# Shaping a nanobody against a nuclear transport factor 2 family protein

A phenylalanine, the second of an adjacent pair in a loop near the C-terminus, is the landmark of this site on a nuclear transport factor 2 family protein from Bacillaceae. All structures and binding effects described here are computed, and nothing has been measured.

Target sequence: MKVSNVSNLVRQYFTAYETKNKKTLDVLLSENFQFNSPVDDHINKKAYLQRCWPSSKHIQAYDIQNLLADGNEAVIRYECWLKSGTSYRNMEYFKIVGDKIEEIDVYFGYDLRKEFFSSAEGGNDG

Starting nanobody: QVQLQESGGGLVQAGGSLRLSCAGSGRTNLIVAMAWFRQAPGKEREFVSSINTITGRTVYRDSVKGRFTIARDNAANAVYLQMNSLKPEDTAVYYCAAEIIGTFETYWGQGTQVTVSS

Predicted starting complex, target first:
């Protein structure tokens, strides 16, 4: 498998989120796509686009820390900066088949000790 | 997509008590914290209390500490605000809020009126 191609597909996926480009995301995901996370497990492409994609509106930027590819698989470690000014860190596994993303597994790195509602006075009016 | 419904508001004399409830529906597995805010006429909405739904840690506005208690309802998967020793300055519309994992987007209820008469 071309390692640079796998890495490029993964980077394009995160760029689609940053730019809110649903058309590009749709092209990158295979029709057999499966998404797995602690809160949405074993969901197909249609469910993923309905449930998960809308969160893209809150994303300011990804800071990719590591992208490690081997064969048709990759693992990415990143920090995501939200438009609200807060951030979180995650790891994700990617499987590529035929130049399309076939599977994503998300492993949450959120700090559940954080103080919620810390920006409630300003950012929550919208 | 989380929907919140408050209940339990009403008219009460100073020194009395009320219990507000907030029930969540929809994708409630995303909720990591719930809170109560209030807004009096002519004032900005202000924080009252919160609970981390995973750890159980609670936070209170100083002016309600010792009088108000936020807690989870084990039976109905809801969050309460027990309000004791109510004062006329507690008069406000009380709003339930929920914060979800990931984006930390906040969802709001429609509010319930609490009126404390002297």
């Amino acid at each position: 498998m071309k390692v640079s191609n796998v890495s490029n597909l993964v980077r394009q996926y995160f760029t689609a989120y940053e730019t809110k480009n649903k058309k590009t995301l749709d092209v990158l995901l295979s029709e057999n796509f499966q998404f797995n996370s602690p809160v949405d497990d074993h969901i197909n492409k249609k469910a993923y686009l309905q449930r998960c994609w809308p969160s893209s509106k809150h994303i300011q930027a990804y800071d990719i820390q590591n992208l490690l590819a081997d064969g048709n698989e990759a693992v990415i470690r990143y920090e995501c900066w939200l438009k609200s000014g807060t951030s979180y860190r995650n790891m994700e596994y990617f499987k590529i088949v035929g130049d399309k993303i076939e599977e994503i597994d998300v492993y949450f790195g959120y700090d559940l000790r954080k103080e919620f509602f810390s920006s409630a006075e300003g950012g929550n009016d919208g | 997509q989380v929907q919140l419904q408050e209940s339990g508001g009403g008219l009460v004399q100073a020194g009395g008590s009320l219990r507000l409830s907030c029930a969540g529906s929809g994708r409630t597995n995303l909720i990591v914290a719930m809170a109560w805010f209030r807004q009096a006429p002519g004032k900005e909405r202000e924080f009252v209390s919160s609970i981390n739904t995973i750890t159980g840690r609670t936070v209170y506005r100083d002016s309600v500490k010792g009088r108000f208690t936020i807690a989870r309802d084990n039976a109905a998967n809801a969050v309460y605000l027990q309000m004791n020793s109510l004062k006329p300055e507690d008069t406000a519309v009380y709003y339930c809020a929920a914060e979800i994992i990931g984006t930390f987007e906040t969802y709001w209820g429609q509010g319930t009126q609490v009126t404390v008469s002297s």

Numbering is sequential along each chain, with no antibody scheme. At the start, the binder gathers around target Phe116 and Phe117, while its CDR3 loop also reaches Tyr88, Phe108 and a helix bearing Ser55 and His58. Each candidate is made from, and compared with, the parent sequence, meaning the best design so far.

## Phe104Met/Glu105Gln

What happens when the binder's CDR3 takes Phe104Met/Glu105Gln?

The candidate ranks lower. In the parent sequence, Phe104 lies against target Tyr88, Tyr110, Lys114 and Phe116, and Glu105 hydrogen-bonds to target His58. The altered binder cannot be placed reliably. Losing the ring or the charge could be responsible, but the two effects cannot be separated.

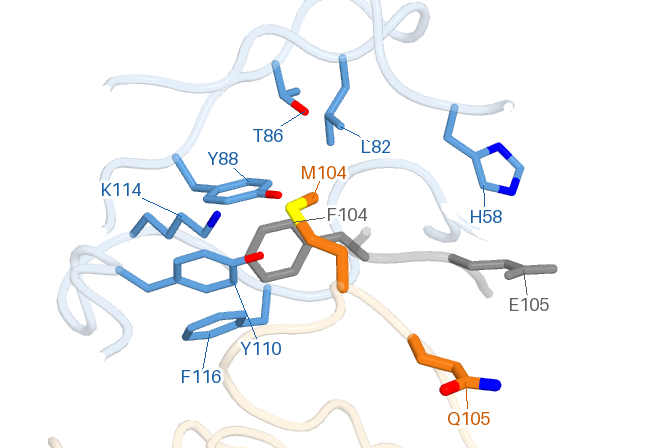
Phe104Met/Glu105Gln is shown with old side chains in gray, new ones in orange and target residues, including His58, Tyr88 and Phe116, in blue. Here and below, any dashes link polar atoms that lie close in one sampled model; only those that persist from model to model count as bonds in the text.

## Ala35Leu/Arg57Tyr

How does the binder fare with Ala35Leu/Arg57Tyr?

Predicted affinity falls. Binder Ala35 rests against target Phe117, whereas Arg57 only grazes target Glu115. No dependable arrangement emerges for the candidate. Leucine may crowd the target's ring, although a cost from the tyrosine cannot be excluded.

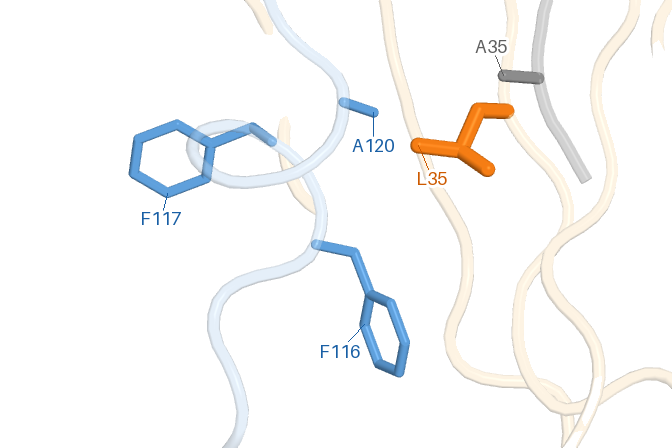
Ala35Leu is shown with target Phe116, Phe117 and Ala120.

## Ala97Lys

What does Ala97Lys do at the base of the binder's CDR3?

It is expected to hurt. This alanine also touches target Phe117, and with lysine the modelled complex becomes uncertain. A long, charged side chain is probably a poor substitute for a methyl group beside a nonpolar ring.

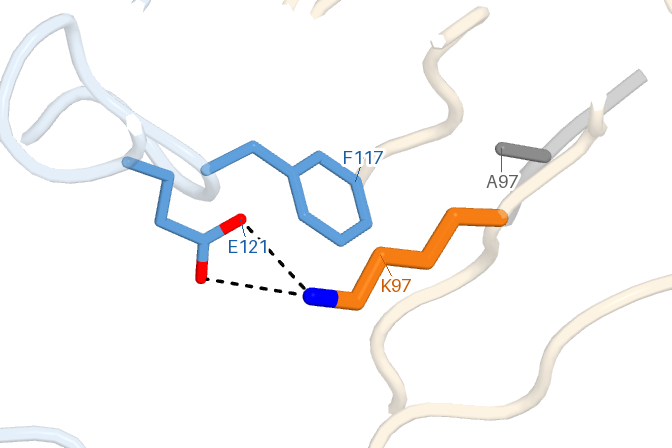
Ala97Lys appears beside target Phe117 and Glu121.

## Gly102Phe

What comes of adding a ring to CDR3 with Gly102Phe?

Predicted affinity rises, and the candidate becomes the parent sequence. Glycine only brushes target Leu82, Tyr88 and Tyr110, while phenylalanine settles against Tyr88 and Phe108, plausibly filling space on these aromatic strand residues. Nearby, binder Ile54 moves from target Leu112 to Tyr110, which binder Phe104 releases.

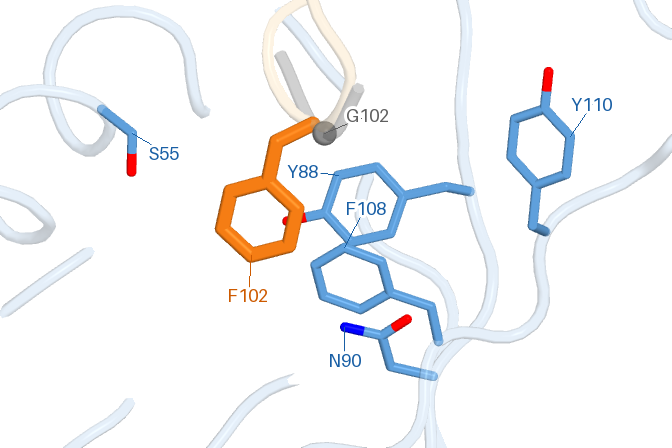
Gly102Phe is shown among target Ser55, Tyr88, Asn90, Phe108 and Tyr110.

## Asn52Pro

How does Asn52Pro in the binder's CDR2 compare?

It ranks higher and is carried forward. Asn52 by now makes only glancing contact with target Tyr110, Lys114 and Phe116, whereas proline lies against Phe116. Binder Glu99 also gains a salt bridge to target Lys114, and binder Ile101 reaches target Val39. Proline may offer a nonpolar surface while steadying the loop.

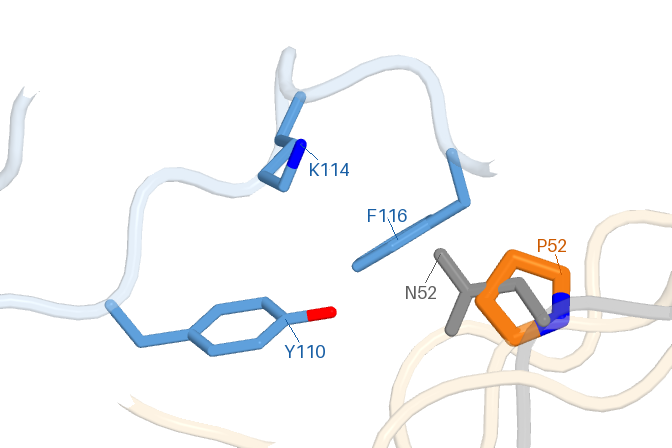
Asn52Pro is drawn with target Tyr110, Lys114 and Phe116.

## Thr103Tyr

What is the effect of Thr103Tyr, where CDR3 meets the target's helix?

The change is expected to hurt. Threonine sits against target Ser55 and His58, but tyrosine finds no lasting partner, and binder Ile101 loses target Val39. The larger side chain may be hard to accommodate without disturbing its neighbours.

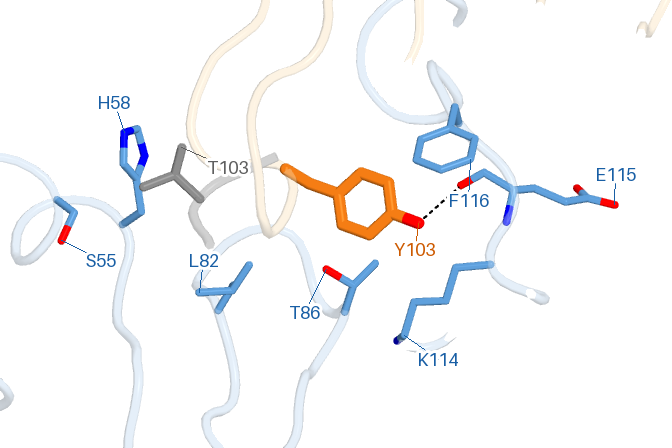
Thr103Tyr is shown with target residues including Ser55, His58, Leu82 and Lys114.

## Met34Asn/Thr103Tyr

What if the binder takes Met34Asn/Thr103Tyr together?

This pair ranks lower than the parent sequence. Binder residue 34 scarcely meets target Phe117 in either form. Tyr103 now keeps threonine's helix contacts and hydrogen-bonds to target Ser55, but the binder shifts and its Glu99 loses the salt bridge to target Lys114. Fitting the tyrosine may come at a cost elsewhere, though the asparagine could contribute.

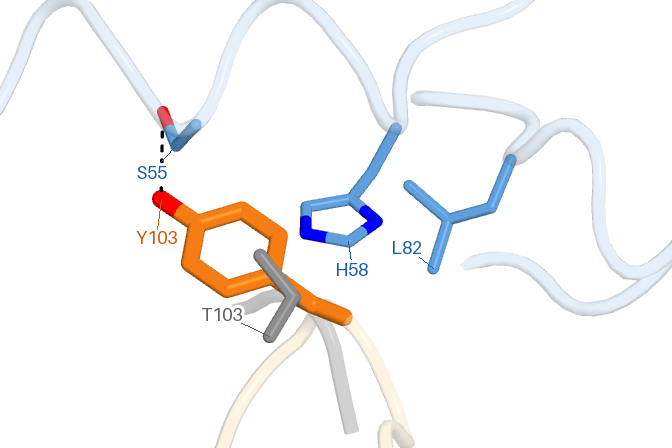
Thr103Tyr appears with target Ser55, His58 and Leu82.

## Phe102Gln

Where does Phe102Gln, a polar change in CDR3, leave the binder?

Predicted affinity is about level, so phenylalanine stays. Its ring touches target Tyr88, Val106 and Phe108. Glutamine keeps both aromatic partners, gives up Val106 and hydrogen-bonds to target Asn90. That bond may offset the lost nonpolar contact, suggesting that reaching this surface matters more than having a ring.

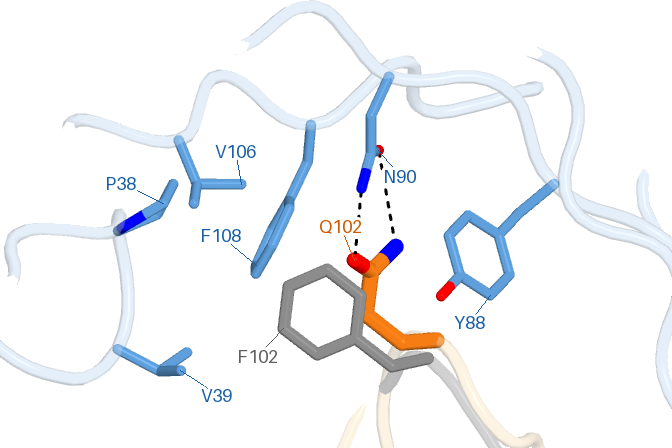
Phe102Gln is shown with target residues including Tyr88, Asn90, Val106 and Phe108.

## Ser50Pro

How does the binder's CDR2 respond to Ser50Pro?

The candidate ranks lower. Both residues touch target Phe117, and binder Arg27 gains a hydrogen bond to the backbone of target Arg51, so the contacts do not explain the decline. Proline might strain the binder's backbone here.

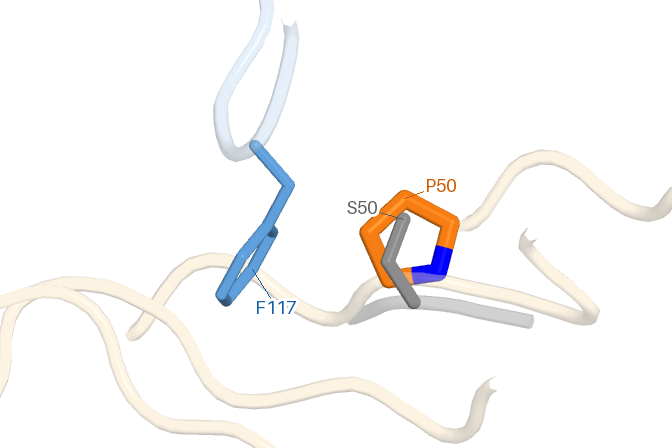
Ser50Pro is drawn beside target Phe117.

## Leu30Met

What follows from Leu30Met in the binder's CDR1?

The ranking hardly moves, and leucine is retained. Either side chain rests on target Val39, so they appear to supply similar nonpolar surface. Added contacts, from binder Asn29 to target Val39 and binder Thr55 to target Leu112, bring no clear advantage.

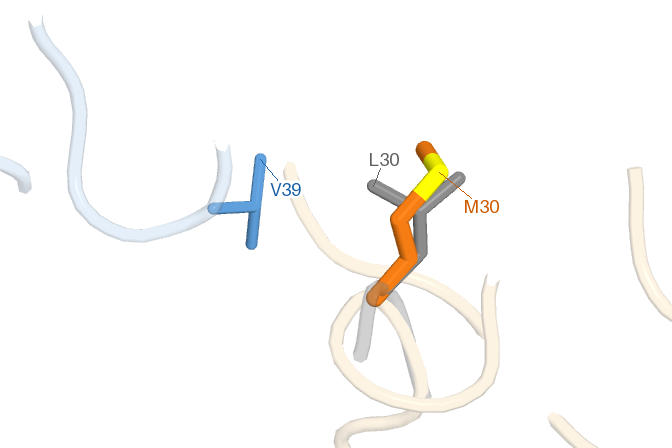
Leu30Met is shown next to target Val39.

## Met34Asn/Thr106Ile

How does the combination Met34Asn/Thr106Ile perform?

It is expected to help, and both changes enter the parent sequence. Binder residue 34 still only skims target Phe117, while Ile106 lies against that ring as threonine does. Binder Thr55 gains contact with target Leu112. The more hydrophobic isoleucine may suit Phe117 better, but neither change is tested alone, so the credit belongs to the pair.

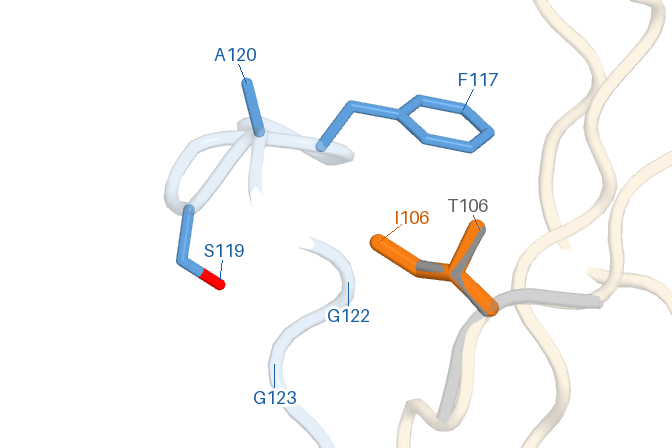
Thr106Ile appears with target residues including Phe117, Ser119 and Ala120.

## Thr103Tyr with Asn34 and Ile106 in place

What does Thr103Tyr do in this updated parent sequence?

Predicted affinity falls sharply. Tyrosine keeps threonine's contacts with target Ser55 and His58 and hydrogen-bonds to Ser55. However, binder Ile101, Phe102 and Phe104 lose target Val39, Val106 and Phe116, respectively. Every candidate with this tyrosine sacrifices some CDR3 contact, which suggests that it is too bulky for the loop's fit.

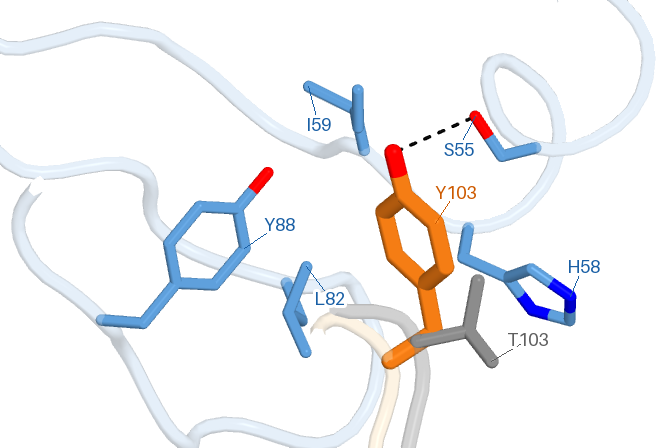
Thr103Tyr is drawn with target Ser55, His58, Ile59, Leu82 and Tyr88.

## Val32Arg

What happens when Val32Arg adds a positive charge to CDR1?

The candidate ranks far lower. Valine touches target Tyr110 and Phe116, while arginine keeps Phe116 and hydrogen-bonds to the backbone of target Lys114. Binder Glu99 loses its salt bridge to that lysine, and binder Phe102 and Phe104 lose some strand contacts. Arginine's size and charge may unsettle this partly aromatic patch.

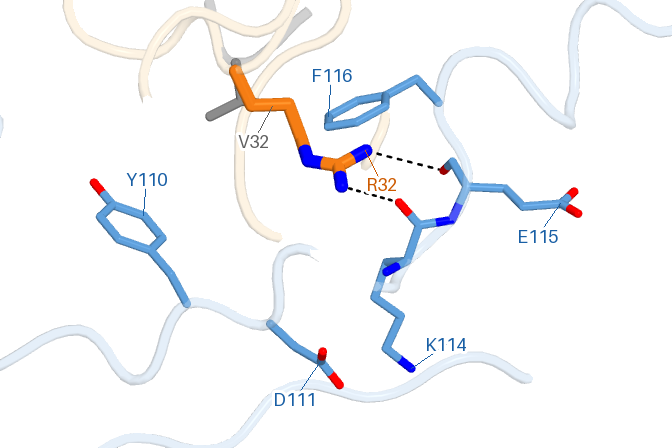
Val32Arg is shown with target residues including Tyr110, Lys114 and Phe116.

## Glu99Met

How does Glu99Met, which removes a charge from CDR3, turn out?

It is expected to hurt greatly. Glutamate pairs with target Lys114, lies against Phe116 and Phe117, and hydrogen-bonds to the Phe117 backbone. With methionine, no trustworthy placement is found. It is similar in length but cannot replace the carboxylate, so those polar interactions probably help position the target's loop.

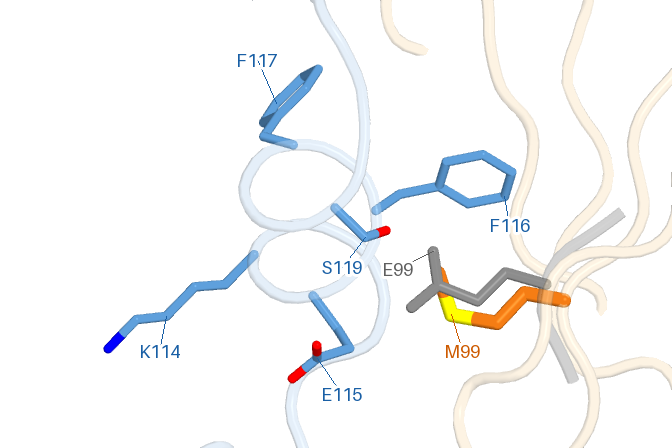
Glu99Met appears with target Lys114, Glu115, Phe116, Phe117 and Ser119.

## Leu30Tyr

What does Leu30Tyr bring to the binder's CDR1?

Predicted affinity is essentially unchanged, and the parent sequence stands. Tyrosine preserves leucine's contact with target Val39 and also touches and hydrogen-bonds to Asp40. Binder Arg27 loses its salt bridge to that aspartate, so the gain and loss may cancel.

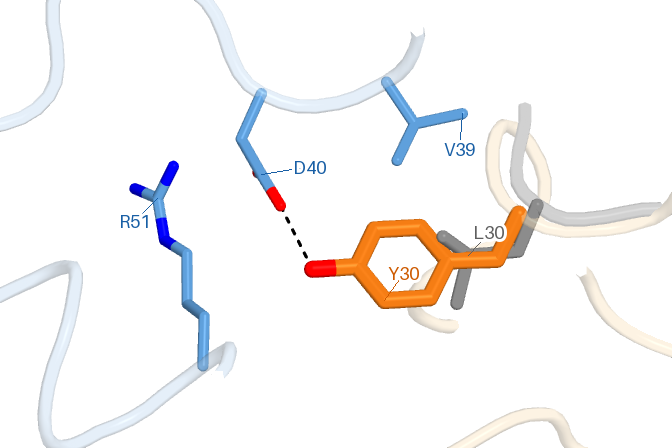
Leu30Tyr is drawn with target Val39, Asp40 and Arg51.

## Thr55Arg

Where does Thr55Arg in the binder's CDR2 rank?

It ranks much lower. Both side chains meet target Leu112, but binder Pro52, Ile101 and Phe102 part from target Phe116, Val39 and Val106, respectively. Arginine gains no charged partner, and accommodating it may loosen the fit across the interface.

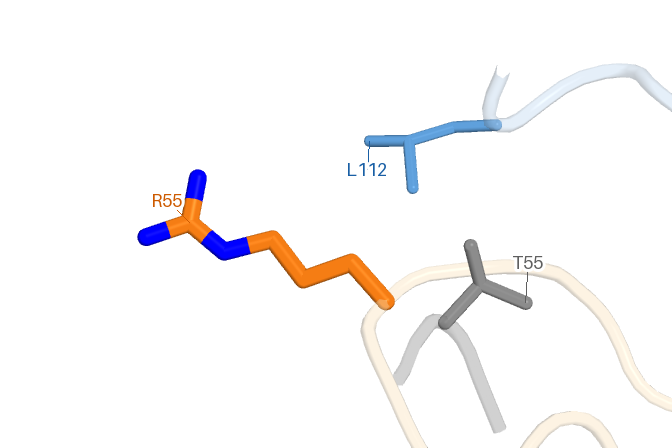
Thr55Arg is shown beside target Leu112.

## Gly102Phe/Asn52Pro/Met34Asn/Thr106Ile

The best design overall carries these changes and ranks far higher than the start. Its interface is predicted with moderate confidence.

Final sequence: QVQLQESGGGLVQAGGSLRLSCAGSGRTNLIVANAWFRQAPGKEREFVSSIPTITGRTVYRDSVKGRFTIARDNAANAVYLQMNSLKPEDTAVYYCAAEIIFTFEIYWGQGTQVTVSS

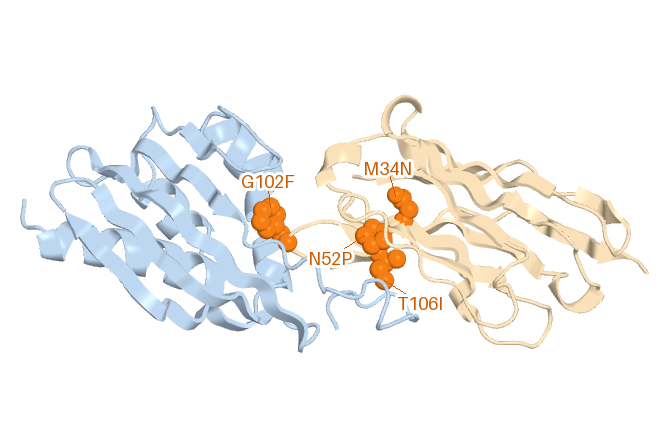
The whole final complex shows the target in pale blue and the binder in pale orange, with side chains that differ from the start as orange spheres.

## What does this target want from a binder?

The predictions favor a close, largely nonpolar fit around target Phe116 and Phe117: small alanines at binder positions 35 and 97, valine at 32, proline at 52, and Ile106 together with Asn34. They strongly favor keeping binder Glu99, which engages target Lys114 and the loop backbone.

On the target's strands, they favor a side chain at binder position 102 that reaches Tyr88 and Phe108, with phenylalanine and glutamine about equal. Binder Phe104 and Glu105 are best kept as a pair, and compact Thr103 suits the helix. Position 30 accepts leucine, methionine or tyrosine against target Val39.

They disfavor lysine at binder position 97, arginine at 32 or 55, proline at 50 and tyrosine at 103. In these models, a new hydrogen bond is no reason to keep a change that disrupts the surrounding contacts.